# A minibinder for a ubiquitin-like domain protein from vanilla

Our target is a ubiquitin-like domain-containing protein from Vanilla planifolia.

Target sequence: MMDTFNVRVKVPRYSMQLHVPISEVDTVGVLKERIRANILGNLEQRPSEWPNVILGSLAVRFGYAEMEDQWTVKDYGLCDASEVEVAIRDEAGEASSSSMLKVVALVPVVKVERVGVEVRRDKMVCTLREQLQRLEREKVIRLPQNFIFLRKHDRKILREDFTFQEYELVDDEQIELFLVN

Starting minibinder: QRARRRARRWRREIRQQLLRAIQRIKSKPGPTASEREVLAALQEELAEIEREEEEEEREAERQ

Folding the sequences together gives this model.
């Protein structure tokens, strides 16, 4: 029997944590298939609260790195109790899940102005800053000089080097510009 | 290697943003409850960046 260990798997979309057994010689492709099976099995145990969902492809991240199917678990240095995060790509839901997202920036000037901005889900959050700066150059809005982005409903800091998709933002999500020095 | 350099640059920029936000809240007397929530969130993100740096250092040592 090959030595196996458990990888801790976070699936934020379903508020789910899993422990998935794997061997260091298994490929990431095998790991992803085991994760998929565990997600589906867990969802089946929640019959009336969860819609029938077709899972798209899985993106599995360890630290910064999105793990590529052809490499082994050992190649990424996973060990017992290592933690990975899983995002589900929206390939199965393209008709209702466009590549574009409209967010609402809450821009504090004299009073808070609501500014709708369309962005691509697969782009980094910094593109929102770039779009707002463009609107300021075109004199459509005024921006504070120094700010960071917060998701309004839970005050989560939105890192500008992550994608909008990684935060699973919804259409009309309100993003507050929080003033900094 | 380029990806690692880009990630390090982003972490430096994000850290500076977080530190400036923390400084703004701490420089005011009597923070509100909302400001205390944001301060906690900022400190948590800063700790996450430090964990990411440690992880990158461990990965670099394996190579």
């Amino acid at each position: 029997m090959m030595d196996t260990f458990n990888v801790r798997v976070k699936v934020p979309r379903y508020s789910m944590q899993l422990h998935v057994p794997i061997s260091e010689v298994d490929t990431v492709g095998v790991l992803k298939e085991r994760i998929r099976a565990n997600i589906l099995g867990n969802l089946e145990q929640r019959p009336s609260e969860w819609p029938n969902v077709i899972l798209g492809s899985l993106a599995v991240r360890f630290g910064y790195a999105e793990m590529e199917d052809q490499w082994t678990v050992k190649d990424y240095g996973l060990c017992d109790a290592s933690e990975v995060e899983v995002a589900i790509r929206d390939e199965a839901g393209e008709a209702s899940s466009s590549s574009m997202l409209k967010v609402v920036a809450l821009v504090p000037v004299v009073k808070v102005e609501r500014v709708g901005v369309e962005v691509r889900r697969d782009k980094m959050v910094c593109t929102l800053r770039e779009q707002l700066q463009r609107l300021e150059r075109e004199k459509v809005i005024r921006l504070p000089q120094n700010f960071i982005f917060l998701r309004k409903h839970d005050r989560k800091i939105l890192r500008e080097d992550f994608t909008f998709q990684e935060y699973e933002l919804v259409d009309d999500e309100q993003i507050e510009l929080f003033l900094v020095n | 290697q380029r990806a690692r350099r880009r990630a390090r640059r982003w972490r430096r920029e994000i850290r500076q943003q977080l530190l400036r936000a923390i400084q703004r809240i701490k420089s005011k007397p009597g923070p509100t409850a909302s400001e205390r929530e944001v301060l906690a969130a900022l400190q948590e993100e800063l700790a996450e960046i430090e964990r990411e740096e440690e992880e990158e250092e461990r990965e670099a040592e394996r190579q």

Every structure and outcome here is computed, from predicted models assessed at the binding interface, and none is measured.

## Along the binder's first helix

We begin with Ile14Glu + Arg20Leu + Glu45Trp. On the binder's first helix, Ile14 rests against target Arg159 and Asp161, while Arg20 lies on Val180 and Asn181 and hydrogen-bonds to the backbone of the latter. On its second helix, Glu45 forms a salt bridge with target Lys156 and touches Ile157.

Computed binding drops sharply, and the model cannot place the binder reliably. An acid beside Asp161 and the loss of polar partners are both plausible causes, but we cannot separate them. The starting design remains the running best.

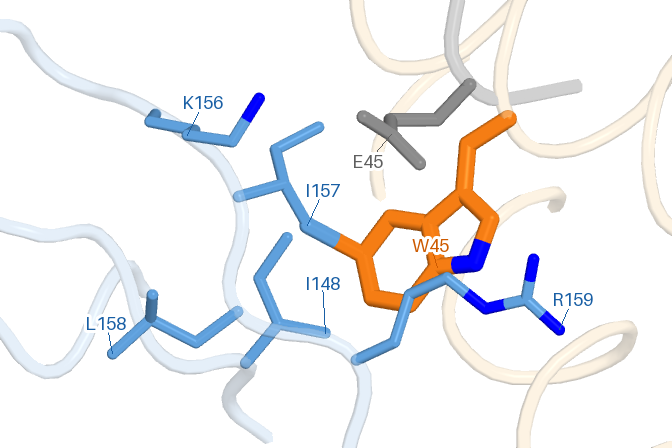
Glu45Trp beside target Lys156, Ile157 and Arg159, with the old side chain in gray, the new one in orange and target residues in blue. Each close-up shows one of several predicted models, with close polar atoms joined by dashes; the text counts only contacts that most of the models share.

Now take Gln17Arg alone. The binder's glutamine sits against target Ile148 and hydrogen-bonds to Glu160.

This variant ranks lower, again without a dependable pose, and we set it aside. You might expect arginine to suit a glutamate, but target Arg129 is also nearby and may offset that attraction.

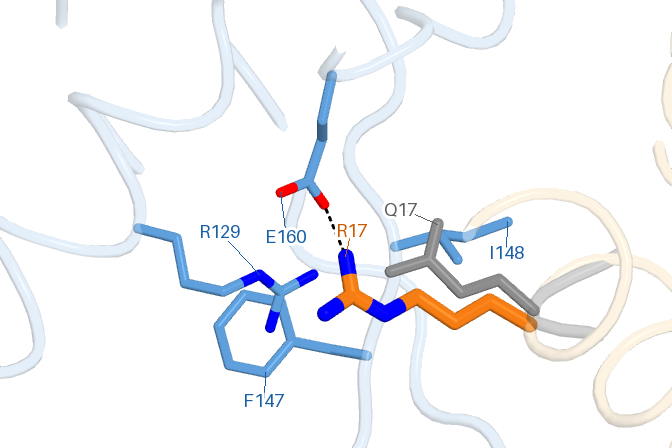
Gln17Arg among target Arg129, Phe147, Ile148 and Glu160.

Further along the helix comes Ile25Phe, where the isoleucine leans on target Phe178.

The substitution is computed to be strongly unfavorable, and the binder's placement becomes uncertain. Perhaps a rigid ring needs more room than this spot offers. We stay with the starting design.

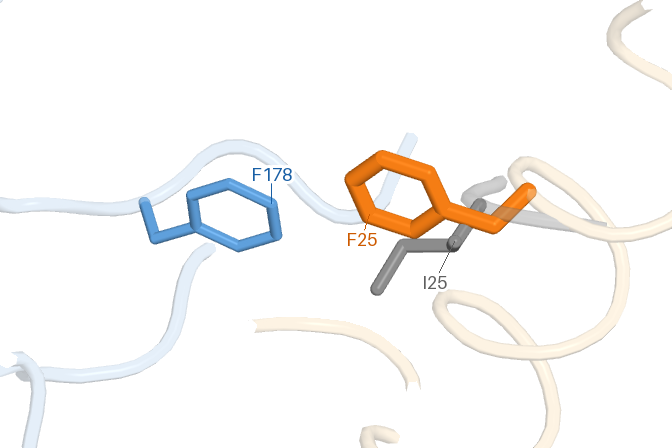
Ile25Phe next to target Phe178.

## The target stretch from Arg155 to Asp161

Let's cross to the second helix for Ala41Gln. The alanine only grazes target Arg155 and Ile157.

Computed binding goes up, and this becomes the running best. Gln41 hydrogen-bonds to the backbone of both residues and lies against Ile157. An amide can both donate and accept hydrogen bonds, which probably suits the exposed edge of this strand. The binder also shifts: its Glu37 pairs with target Arg155 and its Ile49 reaches Arg159, while Glu45 lets go of Lys156.

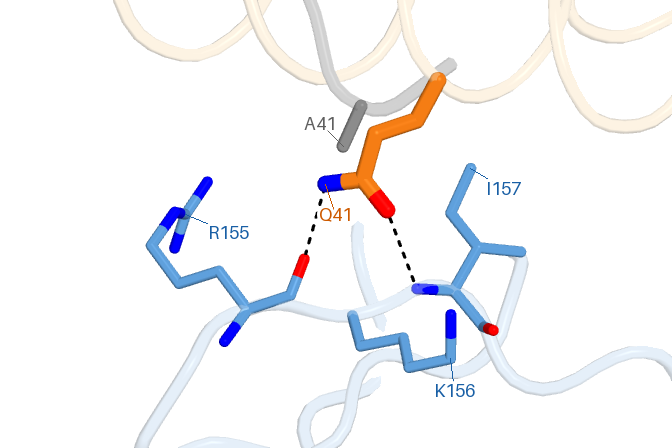
Ala41Gln alongside target Arg155, Lys156 and Ile157.

On that background we try Ile14Leu. In the shifted pose, the binder's isoleucine touches target Glu160 and Asp161.

The modelled interface improves, so Leu14 joins Gln41 in the running best. The leucine rests on target Arg159 and the pose moves again, bringing binder Trp10 onto Glu160 and Asp161, though Gln17 loses its hydrogen bond to Glu160. Leucine branches farther from the backbone than isoleucine and sits more comfortably in a helix, and either property could contribute.

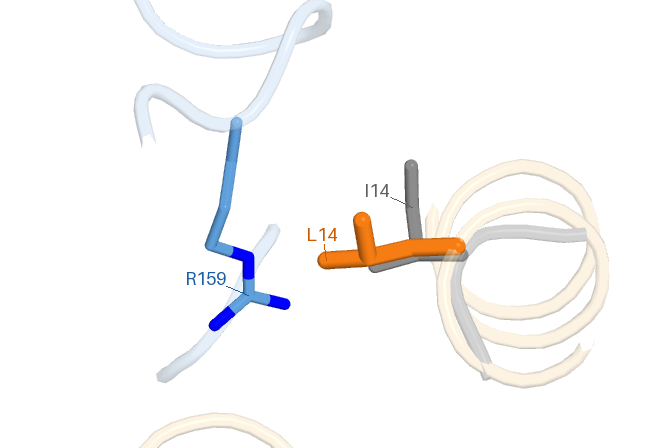
Ile14Leu near target Arg159, with the old binder laid onto the new pose.

Next is Ala7Leu + Leu14Tyr + Gln41Glu. Binder Ala7 has no lasting contact, Leu14 lies on target Arg159, and Gln41 now rests against Arg155.

The variant ranks far lower, with no trustworthy pose, and is dropped. Glutamate cannot donate hydrogen bonds as glutamine does, and it would sit near target Asp154. The larger side chains at 7 and 14 could just as well be responsible.

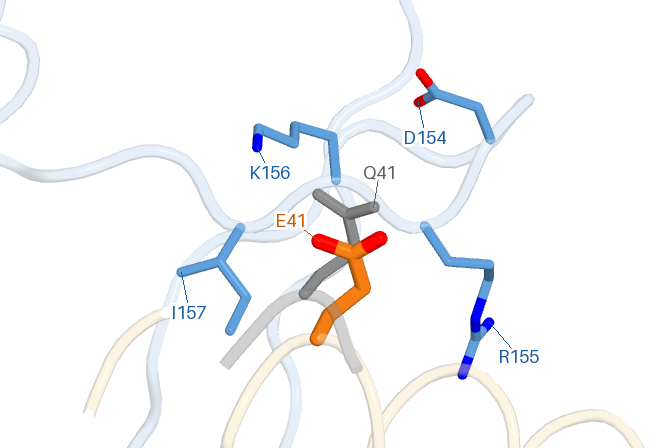
Gln41Glu beside target Asp154, Arg155, Lys156 and Ile157.

Consider Arg20Gln + Ser34Asn + Leu42Met. Going in, binder Arg20 touches target Val180, Ser34 hydrogen-bonds to Arg155, and Leu42 sits on Ile157.

Together these are predicted to strengthen binding, and all three enter the running best. Gln20 and Asn34 keep their predecessors' contacts, while Met42 spans target Ile157 and Phe178. Elsewhere, binder Gln17 gains a hydrogen bond to Asn146, and Arg24 gains one to the Val180 backbone. A flexible methionine may fill the hydrophobic patch more completely, although we cannot credit it alone.

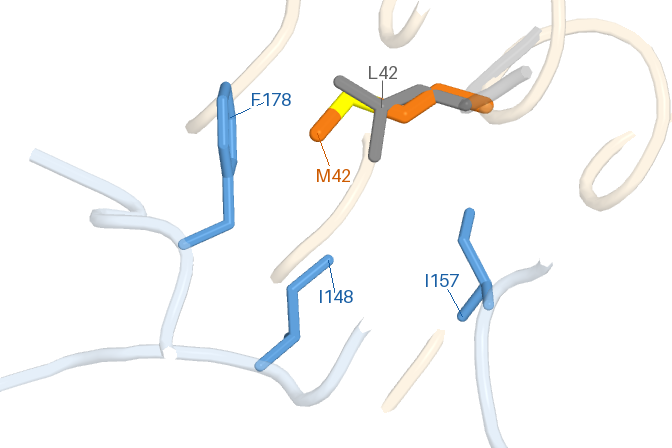
Leu42Met among target Ile148, Ile157 and Phe178.

What about Glu45Val? In the running best, this binder glutamate forms salt bridges with target Lys156 and Arg159 and touches Ile157.

Computed binding goes down, so we keep the glutamate. Valine still contacts Ile157 and Arg159, but it has no charge to offer the basic side chains, which is the likely cost.

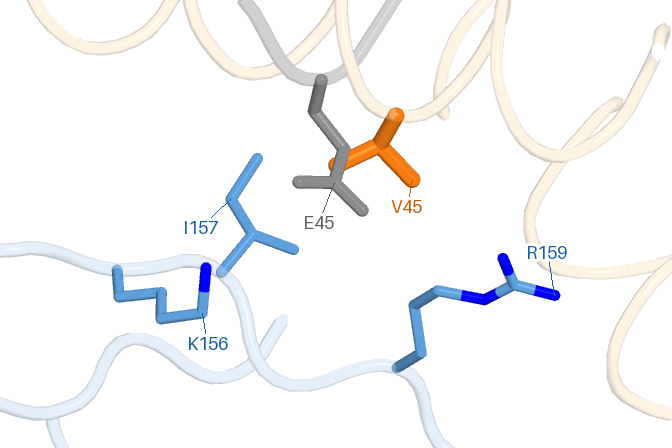
Glu45Val facing target Lys156, Ile157 and Arg159.

## Around the target's C-terminal residues

We turn to Arg24Ala + Ile25Val + Val38Ile. Binder Arg24 hydrogen-bonds to the backbone of target Leu179 and Val180 and lies against Leu179 and Asn181. Ile25 touches Phe178, and Val38 nestles among Leu150, Arg155 and Phe178.

The modelled interface deteriorates badly, and none of these is kept. Ala24 only brushes Val180, Val25 has no consistent partner, and Ile38 retains just Phe178. The binder seems to lose its hold on the target's tail, though this variant cannot tell us which substitution matters most.

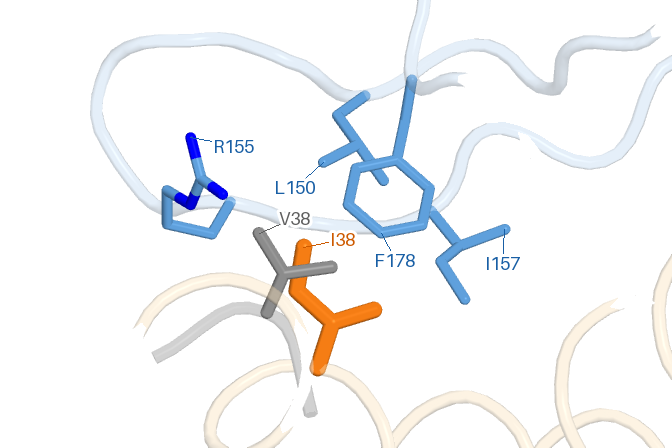
Val38Ile among target Leu150, Arg155, Ile157 and Phe178.

Here is Gln17Arg again, in a new setting. The binder's glutamine now hydrogen-bonds to target Asn146 and the Phe147 backbone, and touches Ile148 and Val180.

The ranking is essentially unchanged, and the running best stands. Arginine keeps the Asn146 bond and the packing, but loses the backbone bond and brings its positive charge close to target Arg129. So the same substitution can be costly in one design and tolerated in another, presumably because its surroundings have moved.

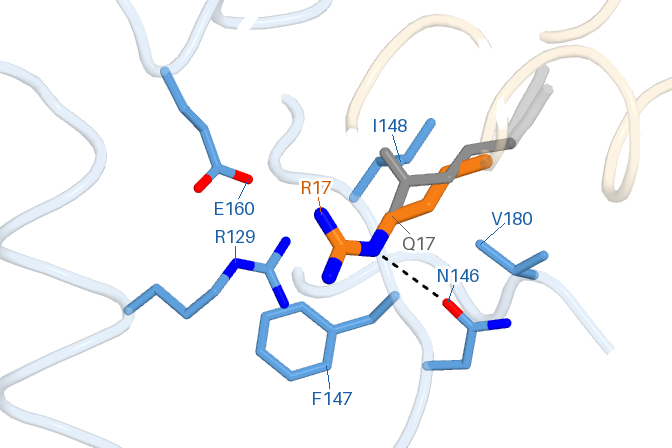
Gln17Arg near target Arg129, Asn146, Phe147, Ile148 and Val180.

Now we combine Arg24Tyr + Val38Ala + Gln41Ser + Glu45Tyr. Recall that binder Arg24 holds the backbone of the target's tail, Val38 touches Leu150, Arg155 and Phe178, Gln41 rests on Arg155, and Glu45 pairs with Lys156 and Arg159.

This is predicted to weaken binding greatly, and no reliable pose emerges. Hydrogen bonds, packing and charge pairing are probably all disturbed at once, so we discard the set without blaming any one member.

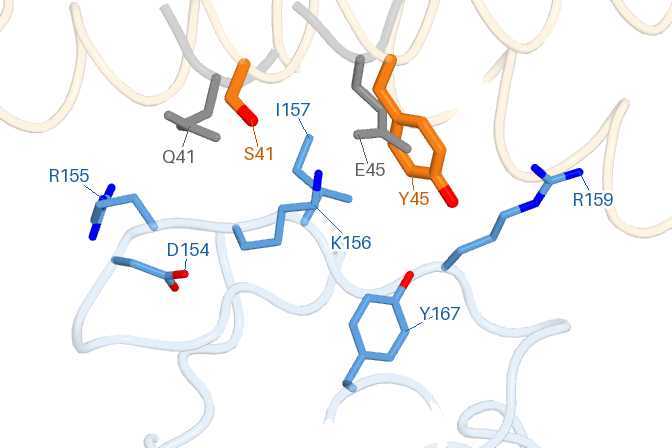
Glu45Tyr and Gln41Ser along target Arg155, Lys156, Ile157 and Arg159.

Let's look at Arg24Ala by itself, replacing the binder side chain that bonds to the backbone of target Leu179 and Val180.

Computed binding falls steeply, and Arg24 stays. Alanine makes no lasting contact, and binder Gln17 also loses Asn146 and Val180. The arginine's reach and hydrogen-bond donors appear to secure this side of the interface. Its loss could explain the earlier three-way variant containing Ala24, which leaves Val25 and Ile38 unjudged.

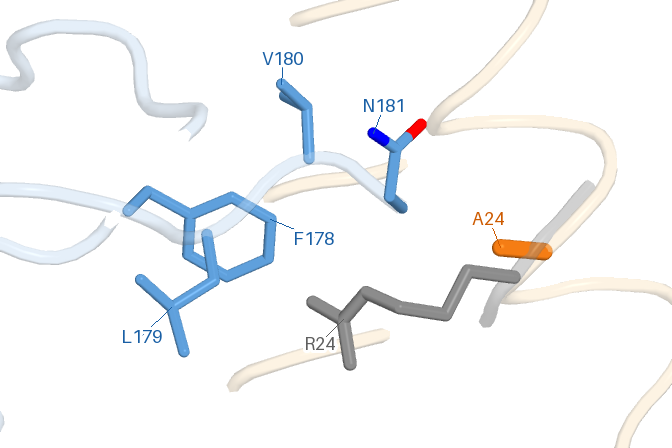
Arg24Ala beside target Phe178, Leu179, Val180 and Asn181.

## Toward the ends of the helices

Near the binder's N-terminus we try Ala7Lys, where the alanine just skims target Asp161.

Computed binding holds level, and we keep alanine. The lysine forms no stable contact, suggesting that a nearby opposite charge is not enough to fix a flexible side chain in place.

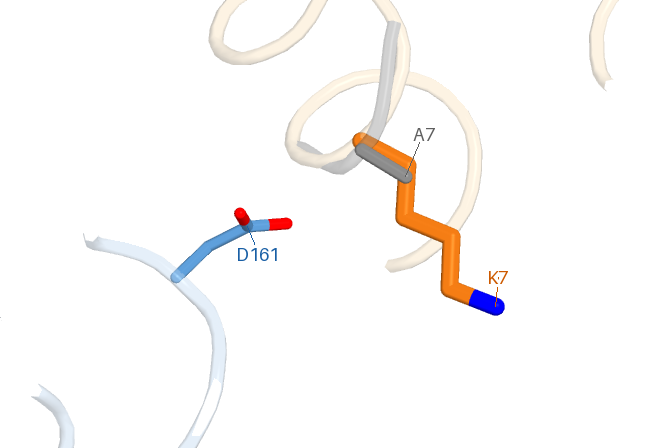
Ala7Lys near target Asp161.

Late in the second helix comes Glu57Ala, at a glutamate with no regular partner on the target.

The variant ranks about the same and is not adopted. Alanine makes no contact either, so this position probably lies outside the interface.

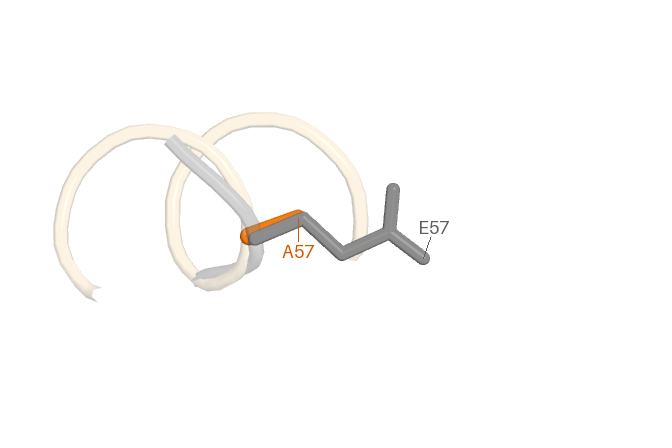
Glu57Ala, with no target residue close enough to draw.

Early in that helix we have Glu37Ala. This glutamate lies against target Arg155 and forms a salt bridge with it.

The modelled interface is neither better nor worse to any clear degree, so Glu37 remains. Alanine still touches Arg155, but the charge pair is gone. That bridge apparently contributes little, perhaps because water competes for it.

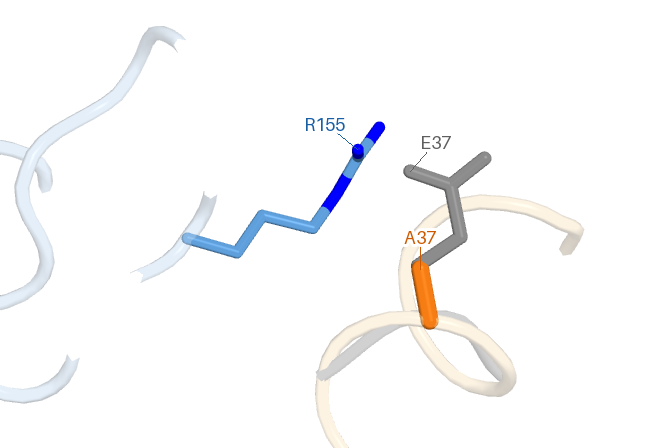
Glu37Ala next to target Arg155.

## The surface around Val180 and Phe178

Now take Trp10Ala + Ala21Leu + Ile25Val + Asn34Lys. Binder Trp10 covers target Cys126, Glu160 and Asp161. Ala21 touches Val180, Ile25 touches Phe178, and Asn34 hydrogen-bonds to Arg155.

The combination is computed to be favorable and becomes the running best. Leu21 reaches target Asn146, Phe147, Ile148, Leu179 and Val180, and Val25 moves onto Val180. Lys34 lies along Arg155 and Phe178 and forms a salt bridge with Glu176. Ala10 still touches Cys126 and Asp161, while Gln17 gives up Asn146, Ile148 and Val180 and leans on Arg129. Fuller hydrophobic packing and the new charge pair are plausible reasons, but neither is tested alone.

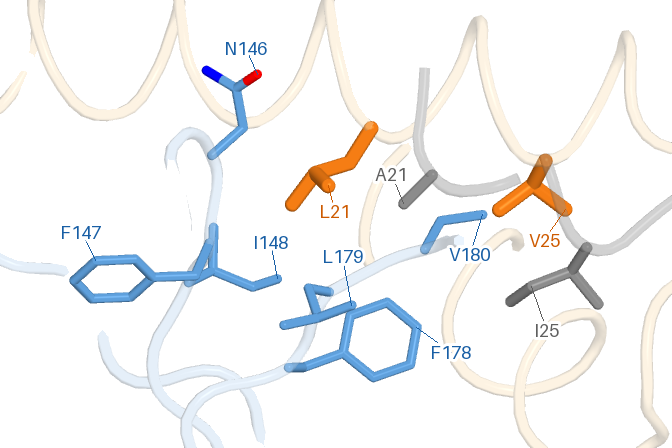
Ala21Leu and Ile25Val against target Asn146, Phe147, Ile148, Phe178, Leu179 and Val180.

## The whole interface

That variant is the best overall. It ranks far above the starting design, and its interface is predicted with confidence. Relative to the start, it carries Trp10Ala + Ile14Leu + Arg20Gln + Ala21Leu + Ile25Val + Ser34Lys + Ala41Gln + Leu42Met.

Final sequence: QRARRRARRARRELRQQLLQLIQRVKSKPGPTAKEREVLAQMQEELAEIEREEEEEEREAERQ

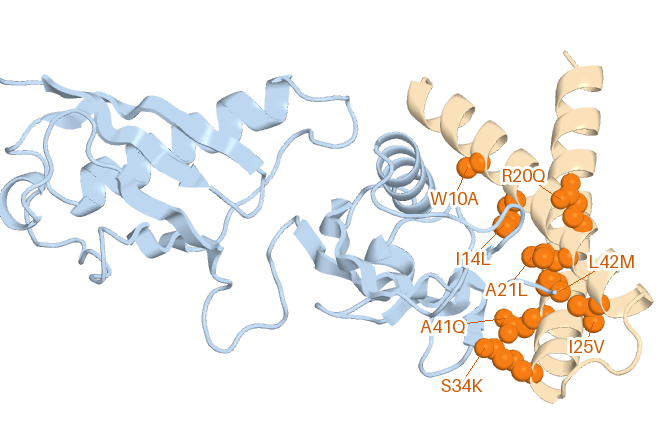
The whole final complex, with the target in pale blue, the binder in pale orange and side chains that differ from the start as orange spheres.

So what does this target want? The predictions favor nonpolar, non-aromatic side chains over its Ile148, Leu150, Ile157, Phe178 and Val180, supplied here by binder Leu18, Leu21, Val25, Val38 and Met42. Support for that patch comes mostly from contacts and combined substitutions.

Single substitutions give firmer evidence around it. They favor glutamine at binder position 41, to hydrogen-bond with the backbone of target Arg155 and Ile157, and leucine at 14, against Arg159. They favor keeping an acid at 45, facing Lys156 and Arg159, and arginine at 24, which in the final model touches Val180 and bonds to Asn146. Lysine at 34 can pair with Glu176, though its own contribution is unknown.

Positions 7, 37 and 57 look tolerant of the changes tried, and position 10 can do without tryptophan in the final combination. Arginine at 17 brings no predicted gain. Above all, the predictions argue against cutting Arg24 back to alanine, putting a bulky ring at 25, or trading the charge at 45 for a hydrophobic side chain.